# A nanobody against a Bacteroidota outer membrane protein

The starting design is a 121-residue nanobody that sits with all three CDR loops against its target, an outer membrane protein beta-barrel domain-containing protein from Bacteroidota.

Target sequence: MYKKLLFLAFTIFFVANSYSQLNVSYHQSNLPFIGVGYDINQRLTPELRLGTDQFISDMSLEAVLTYKFIKKEDYDFYGGLGYRVNAFEGLVAPVGLNFYPFNEKKFGFHIEAAPILLDADILRGSFGIHYRFL

Starting design: EVQLVESGGGTVQPGGSLRLSCEVSGTVSRSSTSGWDRQAPGKQRELVATINSLDIPFYADSVKGRFAISRDKDKNTVYLEMNNLKPEDTAVYYCDVRNHRKGSPYLYTSWGQGTQVTVSS

A model of the two together, with the target as the first chain:
């Protein structure tokens, strides 16, 4: 009996916390994209990215895992690894920073450089906006 | 550079079938999208079908359910199976590839010289 209550409590707790760990971003770039990430322990962030520069048949999907190796109240620096499929395919190695110049530290800006290796063989540079659902 | 050679065109009766082939050679990225366009006499060129690097096809409404696009990556060849052909399918069919050059963030399209498909009794 109590095991069912523990499962329900865990499920409710997980759902209540999942929203607050989400972040969304837009990256203006030579290969522009939008991203949705999930902050694990405030440092590790799996992120799903969708290219916005091409339509339907040429749309790219990218998955990355980033880690904040420097994290402060107003900024963080991250590095990561991932893979991009469809148009401009390759291994992605993003390195970047987020900074939060406002008091609530939810809305921020970012700059990233990400080589995309293998087929794309290009250096992607991006900048944009970032929002955390703290 | 990319070179495209179409084949398999010809004359068929209404309701007939044809298989077009497009052999692709030269420097082509693994993430390229291939497709077929057609141009009937006195009409603008129109998209018929595409297949992306994930092998996901897309079709014009006029051919959906009748045509099937596929690709053999080992042979660098793109196919268009055309079934239940109608007189209005009469056109020159062009193979195309949307590709990128390494280091460039821009797609460019290359076309072949075309193959004639005629549907008549």

However plausible they look, the structures and binding effects described here are computed, not measured. Numbering is sequential along each chain, and residues belong to the binder unless marked as the target's.

CDR1 lies against the target's loops around F88, E89 and D119. CDR2 meets target V85 and N86 and a short target helix, I56 to D58, which T33 and R98 also hold. CDR3 stretches from that helix across target F88 to the target strand containing D121 and I122.

## The CDR3 loop and its CDR1 neighbours

Variant 1 changes P to L at position 105 and L to D at position 107. P105 rests on target N30, L31 and I122, and L107 on target Q54, D58 and F88. Which way does predicted binding move?

Result: Sharply downward, with no reliable bound arrangement. An aspartate near target D58 may be repelled, and losing proline may loosen the loop, but these effects cannot be separated.

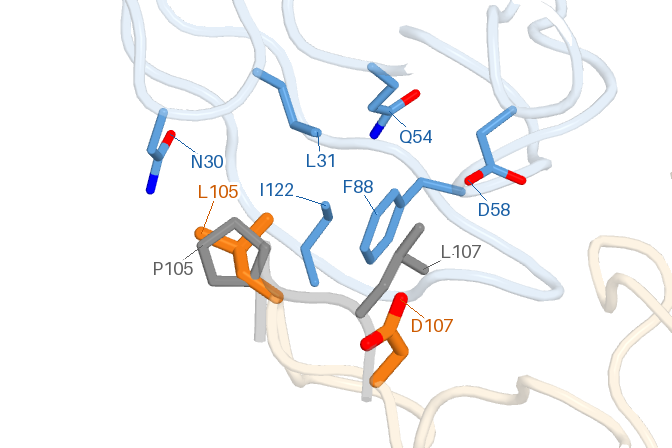
P to L at 105 and L to D at 107 near target L31, D58, F88 and I122, with old side chains gray, new ones orange and target residues blue. Each close-up shows one of several predicted models, with close polar atoms joined by dashes; the text follows the consensus of the predictions, so the two can differ.

Variant 2 changes S to I at position 31 and K to D at position 102. S31 touches target A87 and hydrogen-bonds to target F88 and D119. K102 bonds to the backbone of target L118 and lies against target D121. Where is this variant predicted to stand relative to the start?

Result: Far behind, and its placement is uncertain. Isoleucine removes a bonding hydroxyl, while aspartate brings negative charge to an acidic patch. Either could be responsible.

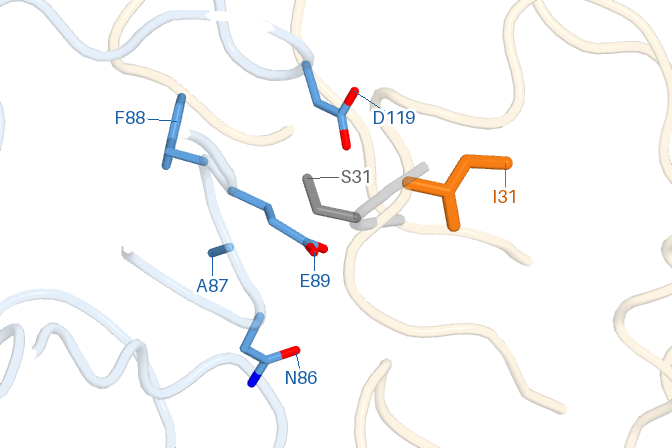
S to I at 31 among target A87, F88, E89 and D119.

Variant 3 changes G to V at position 103, where the backbone hydrogen-bonds to that of target D121. What would you anticipate for binding?

Result: A predicted decline. The backbone bond survives, but L107 loses contact with target Q54. Branched valine may restrict a loop shape that glycine adopts easily.

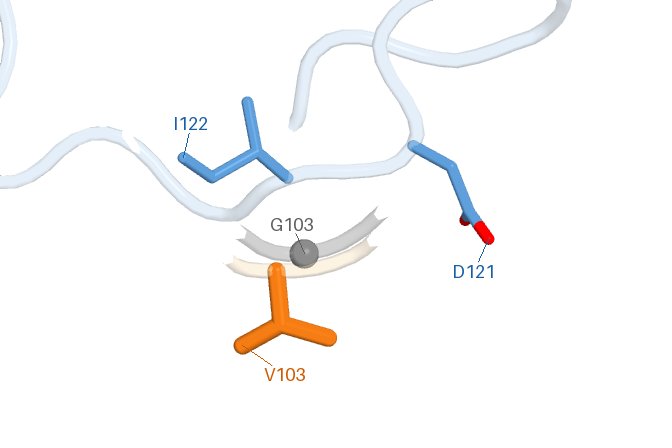
G to V at 103 beside target D121 and I122.

Variant 4 changes only P to I at position 105, which rests on target N30, L31 and I122. Does this reduce predicted affinity?

Result: Yes, it does. Isoleucine touches the same residues, yet L107 comes away from target Q54 and D58. Proline's ring probably helps shape the loop as well as filling space.

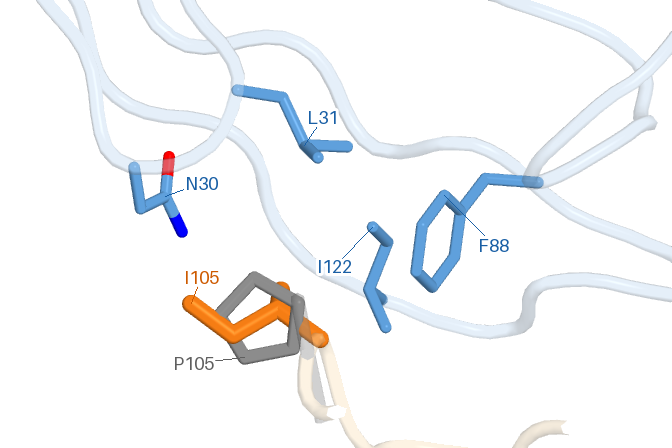
P to I at 105 near target N30, L31, F88 and I122.

Variant 5 changes T to V at position 33 and P to V at position 105. T33 hydrogen-bonds to target D58, and P105 covers the patch around target L31. What is the verdict?

Result: Strongly detrimental in the prediction, with no dependable fit. Valine resembles threonine in shape but lacks its hydroxyl, a loss that may compound the removal of proline.

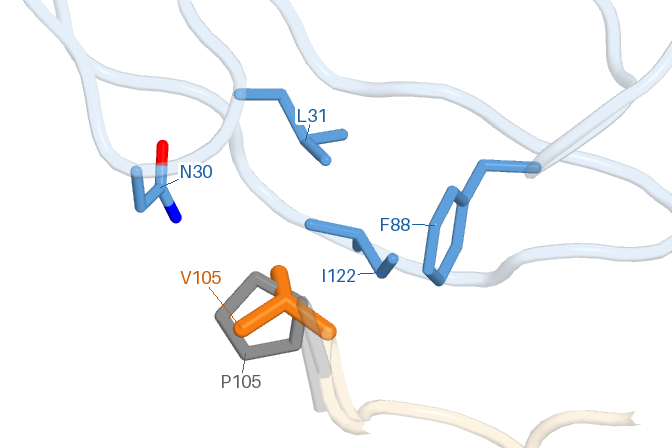
P to V at 105 near target N30, L31, F88 and I122.

Variant 6 changes Y to V at position 106, which only grazes target F88. The claim is that it binds about as well as the start. True or false?

Result: True, as modelled. Valine also grazes target F88, and R98 gains packing against target D58. The aromatic ring seems to contribute little. The starting design remains the best design so far.

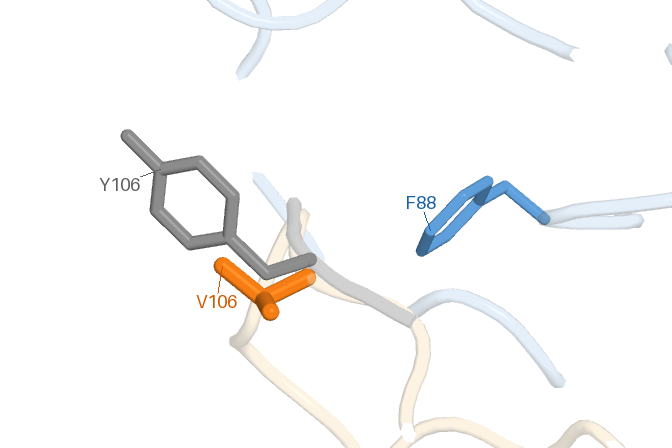
Y to V at 106 beside target F88.

## Around target N86 and D119

Variant 7 changes N to Q at position 52 and S to A at position 53. N52 sits against target S57 and N86, bonding to the former's backbone, while S53 hydrogen-bonds to target N86. In which direction does computed binding go?

Result: Steeply downward, and the complex becomes uncertain. The longer glutamine may misplace its amide, and alanine's side chain cannot hydrogen-bond, though neither change is tested alone.

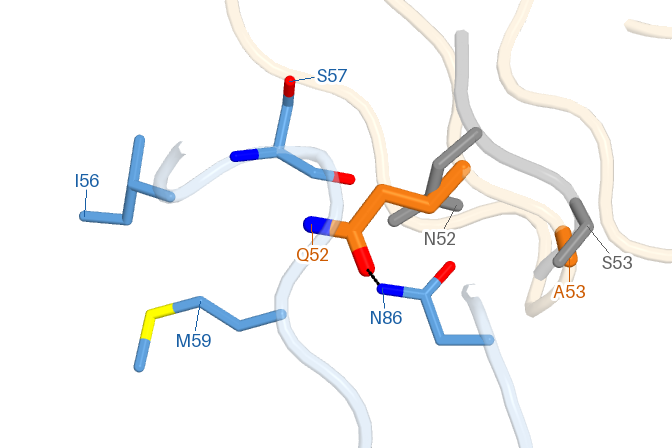
N to Q at 52 and S to A at 53 near target I56, S57 and N86.

Variant 8 changes S to K at position 29, which scarcely reaches target D119. Where does its predicted binding stand against the best design so far?

Result: Ahead, and the change is carried forward. K29 lies along target D119 and hydrogen-bonds to its backbone, while H100 gains a bond to the backbone of target A120. S31 gives up its contacts with target A87 and F88, and K102 its bond to target L118. A long, positive side chain plausibly suits this acidic loop well enough to offset those losses.

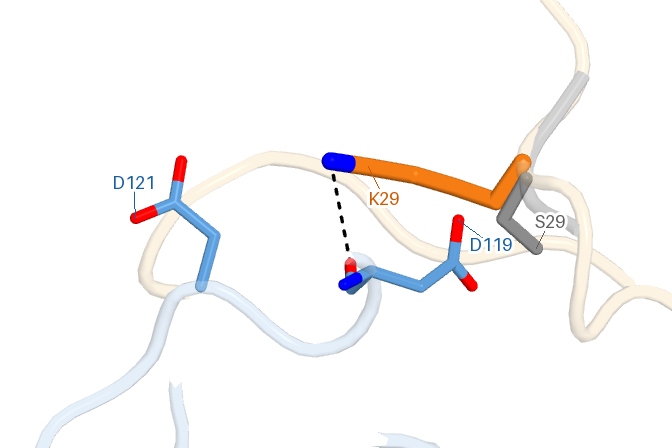
S to K at 29 beside target D119 and D121.

Variant 9 changes K to R at position 29 and Y to F at position 106. K29 holds target D119, and Y106 brushes target F88. What outcome would you expect?

Result: Essentially no change in predicted binding, so K29 and Y106 stay. R29 still lies against target D119, although both it and H100 now lack a bond to that backbone. F106 brushes target F88 as tyrosine does. Length and charge at position 29 may matter more than a particular hydrogen bond.

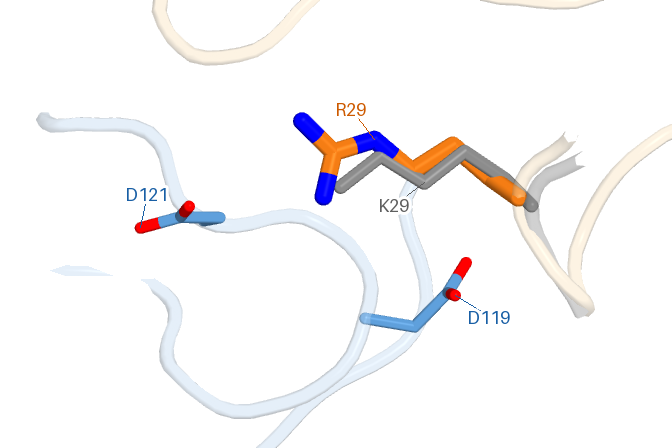
K to R at 29 beside target D119 and D121.

## The target's short helix and nearby loops

Variant 10 changes L to K at position 107, which touches target Q54, D58 and F88. Does this lower the computed affinity?

Result: Yes. K107 forms a salt bridge with target D58 and keeps target F88, but loses target Q54. S31 regains contact with target A87, while R98 loses its hydrogen bond to target S57. In this setting, the new lysine may disturb R98, which shares its acidic partner.

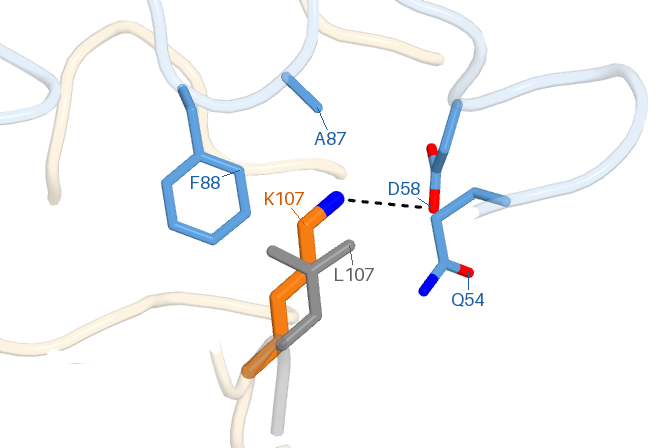
L to K at 107 near target Q54, D58, A87 and F88.

Variant 11 changes R to I at position 30 and R to K at position 98. In the best design so far, R30 bonds through its backbone to target D119. R98 hydrogen-bonds to target S57 and lies against target D58 in a salt bridge. How would you judge the pair?

Result: Highly detrimental to predicted binding, leaving no trustworthy placement. Lysine keeps the charge but may lack the reach and bonding geometry needed at position 98. The change at position 30 could also contribute.

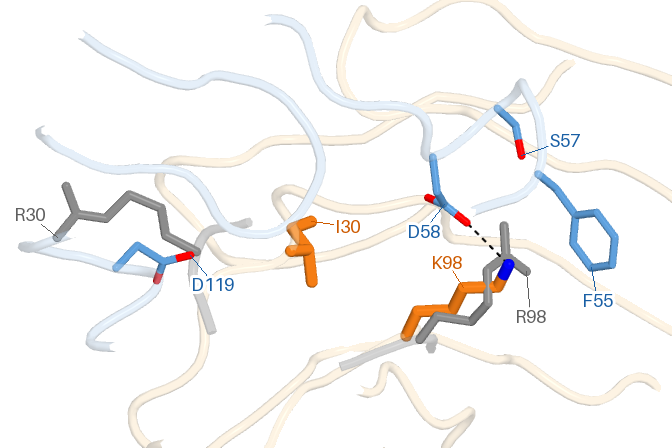
R to K at 98 and R to I at 30 with target F55, S57, D58 and D119.

Variant 12 changes K to W at position 29 and F to H at position 58. K29 engages target D119, and F58 covers target I56 and S57. True or false: binding stays about the same?

Result: False; it is predicted to be far worse, with no well-defined complex. Tryptophan trades charge for bulk, and histidine offers less hydrophobic surface to target I56. Both are plausible causes.

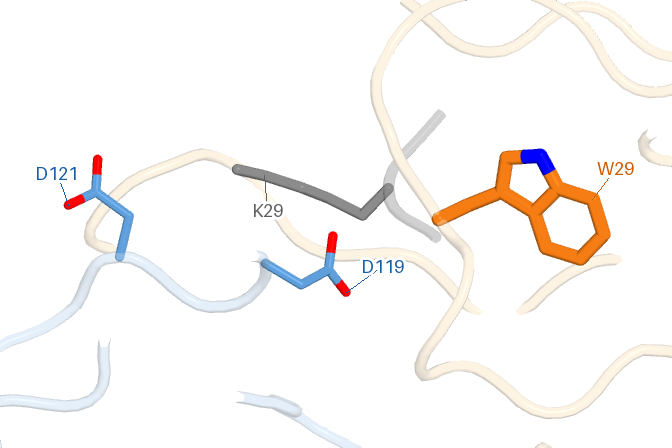
K to W at 29 beside target D119 and D121.

Variant 13 changes S to A at position 32 and S to N at position 53. S32 has no consistent target contact, while S53 hydrogen-bonds to target N86. Which way does modelled binding shift?

Result: Upward, and both changes are kept. N53 nestles against target N86, with hydrogen bonds involving each residue's backbone, and also bonds to target E89. A32 still lacks a steady contact. The richer polar network suggests that asparagine helps, but an indirect effect of alanine cannot be excluded.

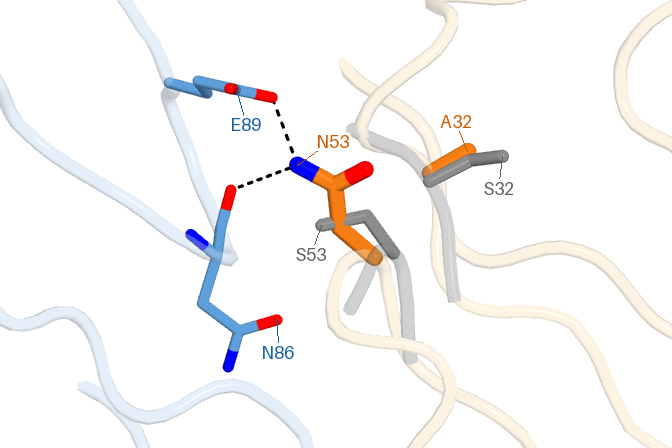
S to N at 53 and S to A at 32 with target N86 and E89.

## Around target F88 and E89

Variant 14 changes R to K at position 30 and S to R at position 104. The backbone of R30 bonds to target D119, and S104 lightly touches target F88 and I122. How does it compare with the best design so far?

Result: It falls behind in predicted binding. K30 keeps the backbone bond and adds a salt bridge with target E89, while R104 remains peripheral. L107 loses target Q54, hinting at a CDR3 shift that the salt bridge does not repay.

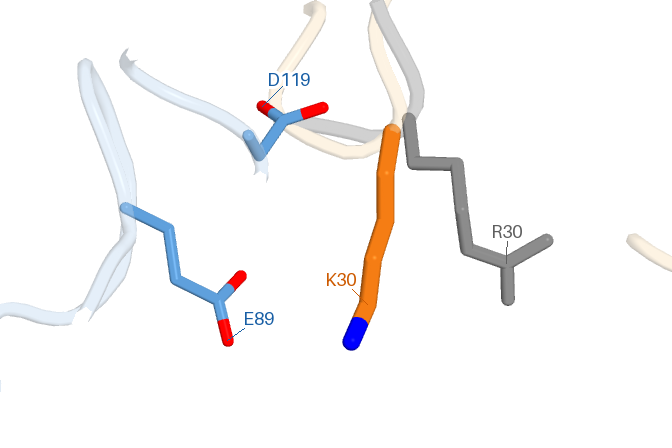
R to K at 30 near target E89 and D119.

Variant 15 changes N to Y at position 53 and F to Q at position 58. N53 bonds to target N86 and E89, and F58 rests on target I56 and S57. What effect would you anticipate?

Result: A large predicted decline, without a reliable binding geometry. Tyrosine may be too bulky for the polar site, and glutamine may cover the target helix poorly.

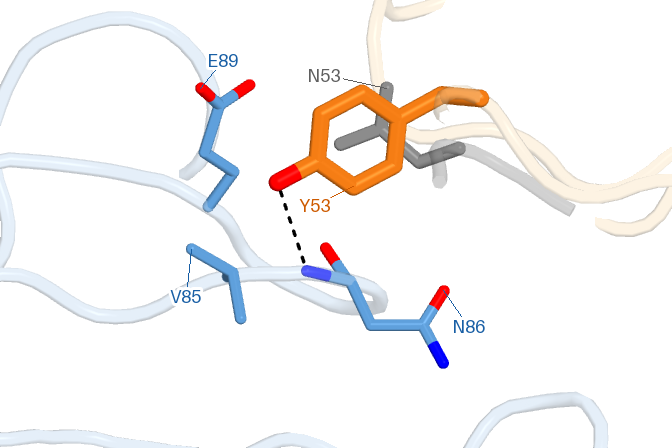
N to Y at 53 near target V85, N86 and E89.

Variant 16 changes only S to R at position 104, at the fringe of target F88 and I122. Does that weaken predicted binding?

Result: Yes. Arginine makes the same glancing contacts, and L107 again loses target Q54. This change could therefore account for variant 14 without any harm from K30. The contacts at position 104 itself do not explain the decline.

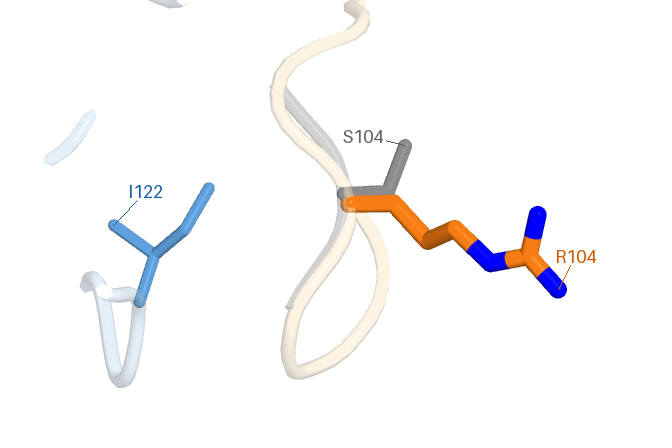
S to R at 104 beside target I122.

Variant 17 changes K to I at position 29 and S to D at position 31. Both old residues hydrogen-bond to target D119. What is your verdict?

Result: Severely detrimental, by prediction. I29 has no lasting target contact, and D31 presses against target D119, close to target E89. R30 loses its bond to target D119, and N53 loses bonds to target N86 and E89. H100 gains packing and K102 a salt bridge with target D121, but repulsion between like charges and the loss of lysine probably outweigh these gains.

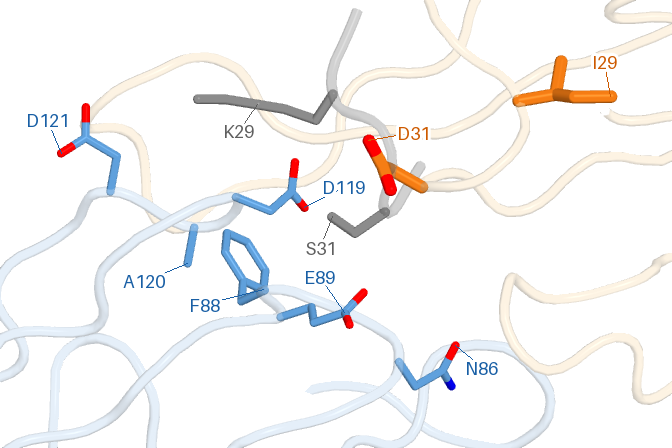
S to D at 31 and K to I at 29 near target N86, E89, D119 and D121.

Variant 18 changes S to R at position 104 and L to K at position 107. S104 skims target F88 and I122, while L107 touches target Q54, D58 and F88. The claim is that this variant and the best design so far bind about equally. True or false?

Result: False; the variant is predicted to bind better, and both changes are kept. K107 forms a salt bridge with target D58 and rests on target F88, while R104 stays peripheral. R98 gains contact with target F55 and H100 with target A120, though P105 loses target I122.

Each change alone lowers predicted binding, so together they may settle CDR3 differently. Unlike in variant 10, R98 keeps its bond to target S57. However, variant 10 lacks A32 and N53, so that difference may also matter.

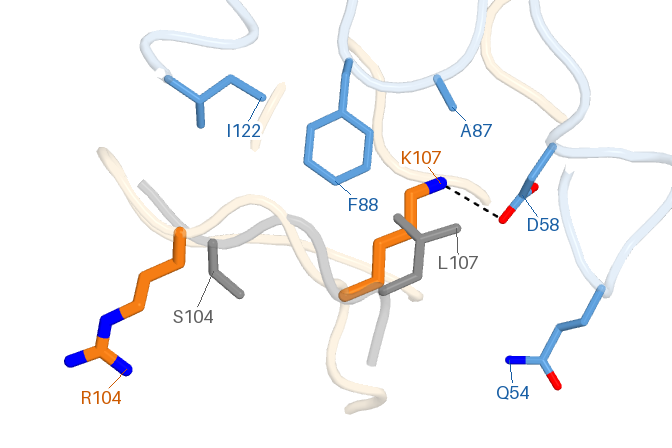
L to K at 107 and S to R at 104 near target Q54, D58, F88 and I122.

## The whole interface

Variant 18 is the best design overall and is predicted to bind far better than the start. It carries S to K at position 29, S to A at 32, S to N at 53, S to R at 104 and L to K at 107.

Final design: EVQLVESGGGTVQPGGSLRLSCEVSGTVKRSATSGWDRQAPGKQRELVATINNLDIPFYADSVKGRFAISRDKDKNTVYLEMNNLKPEDTAVYYCDVRNHRKGRPYKYTSWGQGTQVTVSS

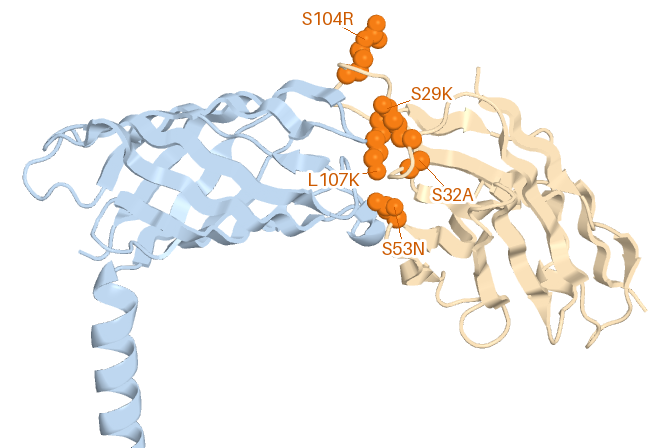
The final complex, with the target pale blue, the binder pale orange and side chains that differ from the start as orange spheres.

The predictions favor positive and hydrogen-bonding side chains facing this target's acidic residues. Near target D119, that means a long basic residue at position 29 and a small hydroxyl at 31. Target D58 is held by T33, R98 and K107, with K107 favored in the company of R104. Around target N86, compact amides at 52 and 53 are favored, the latter tested together with A32.

Packing comes from L54, H100 and the hydrophobic ring of F58, while glycine at 103 and proline at 105 appear to preserve the shape of CDR3. Position 106 tolerates valine and apparently phenylalanine. The preferences at 31, 33, 52, 53, 58 and 98 rest on paired changes and are less certain, and L54 and H100 are untested.

The predictions argue against aspartate facing the acidic patches, removing hydrogen-bonding groups, polar replacements for F58, and branched side chains at 103 or 105. They also favor judging charges in context, since a new salt bridge can accompany either a loss or a gain in expected binding.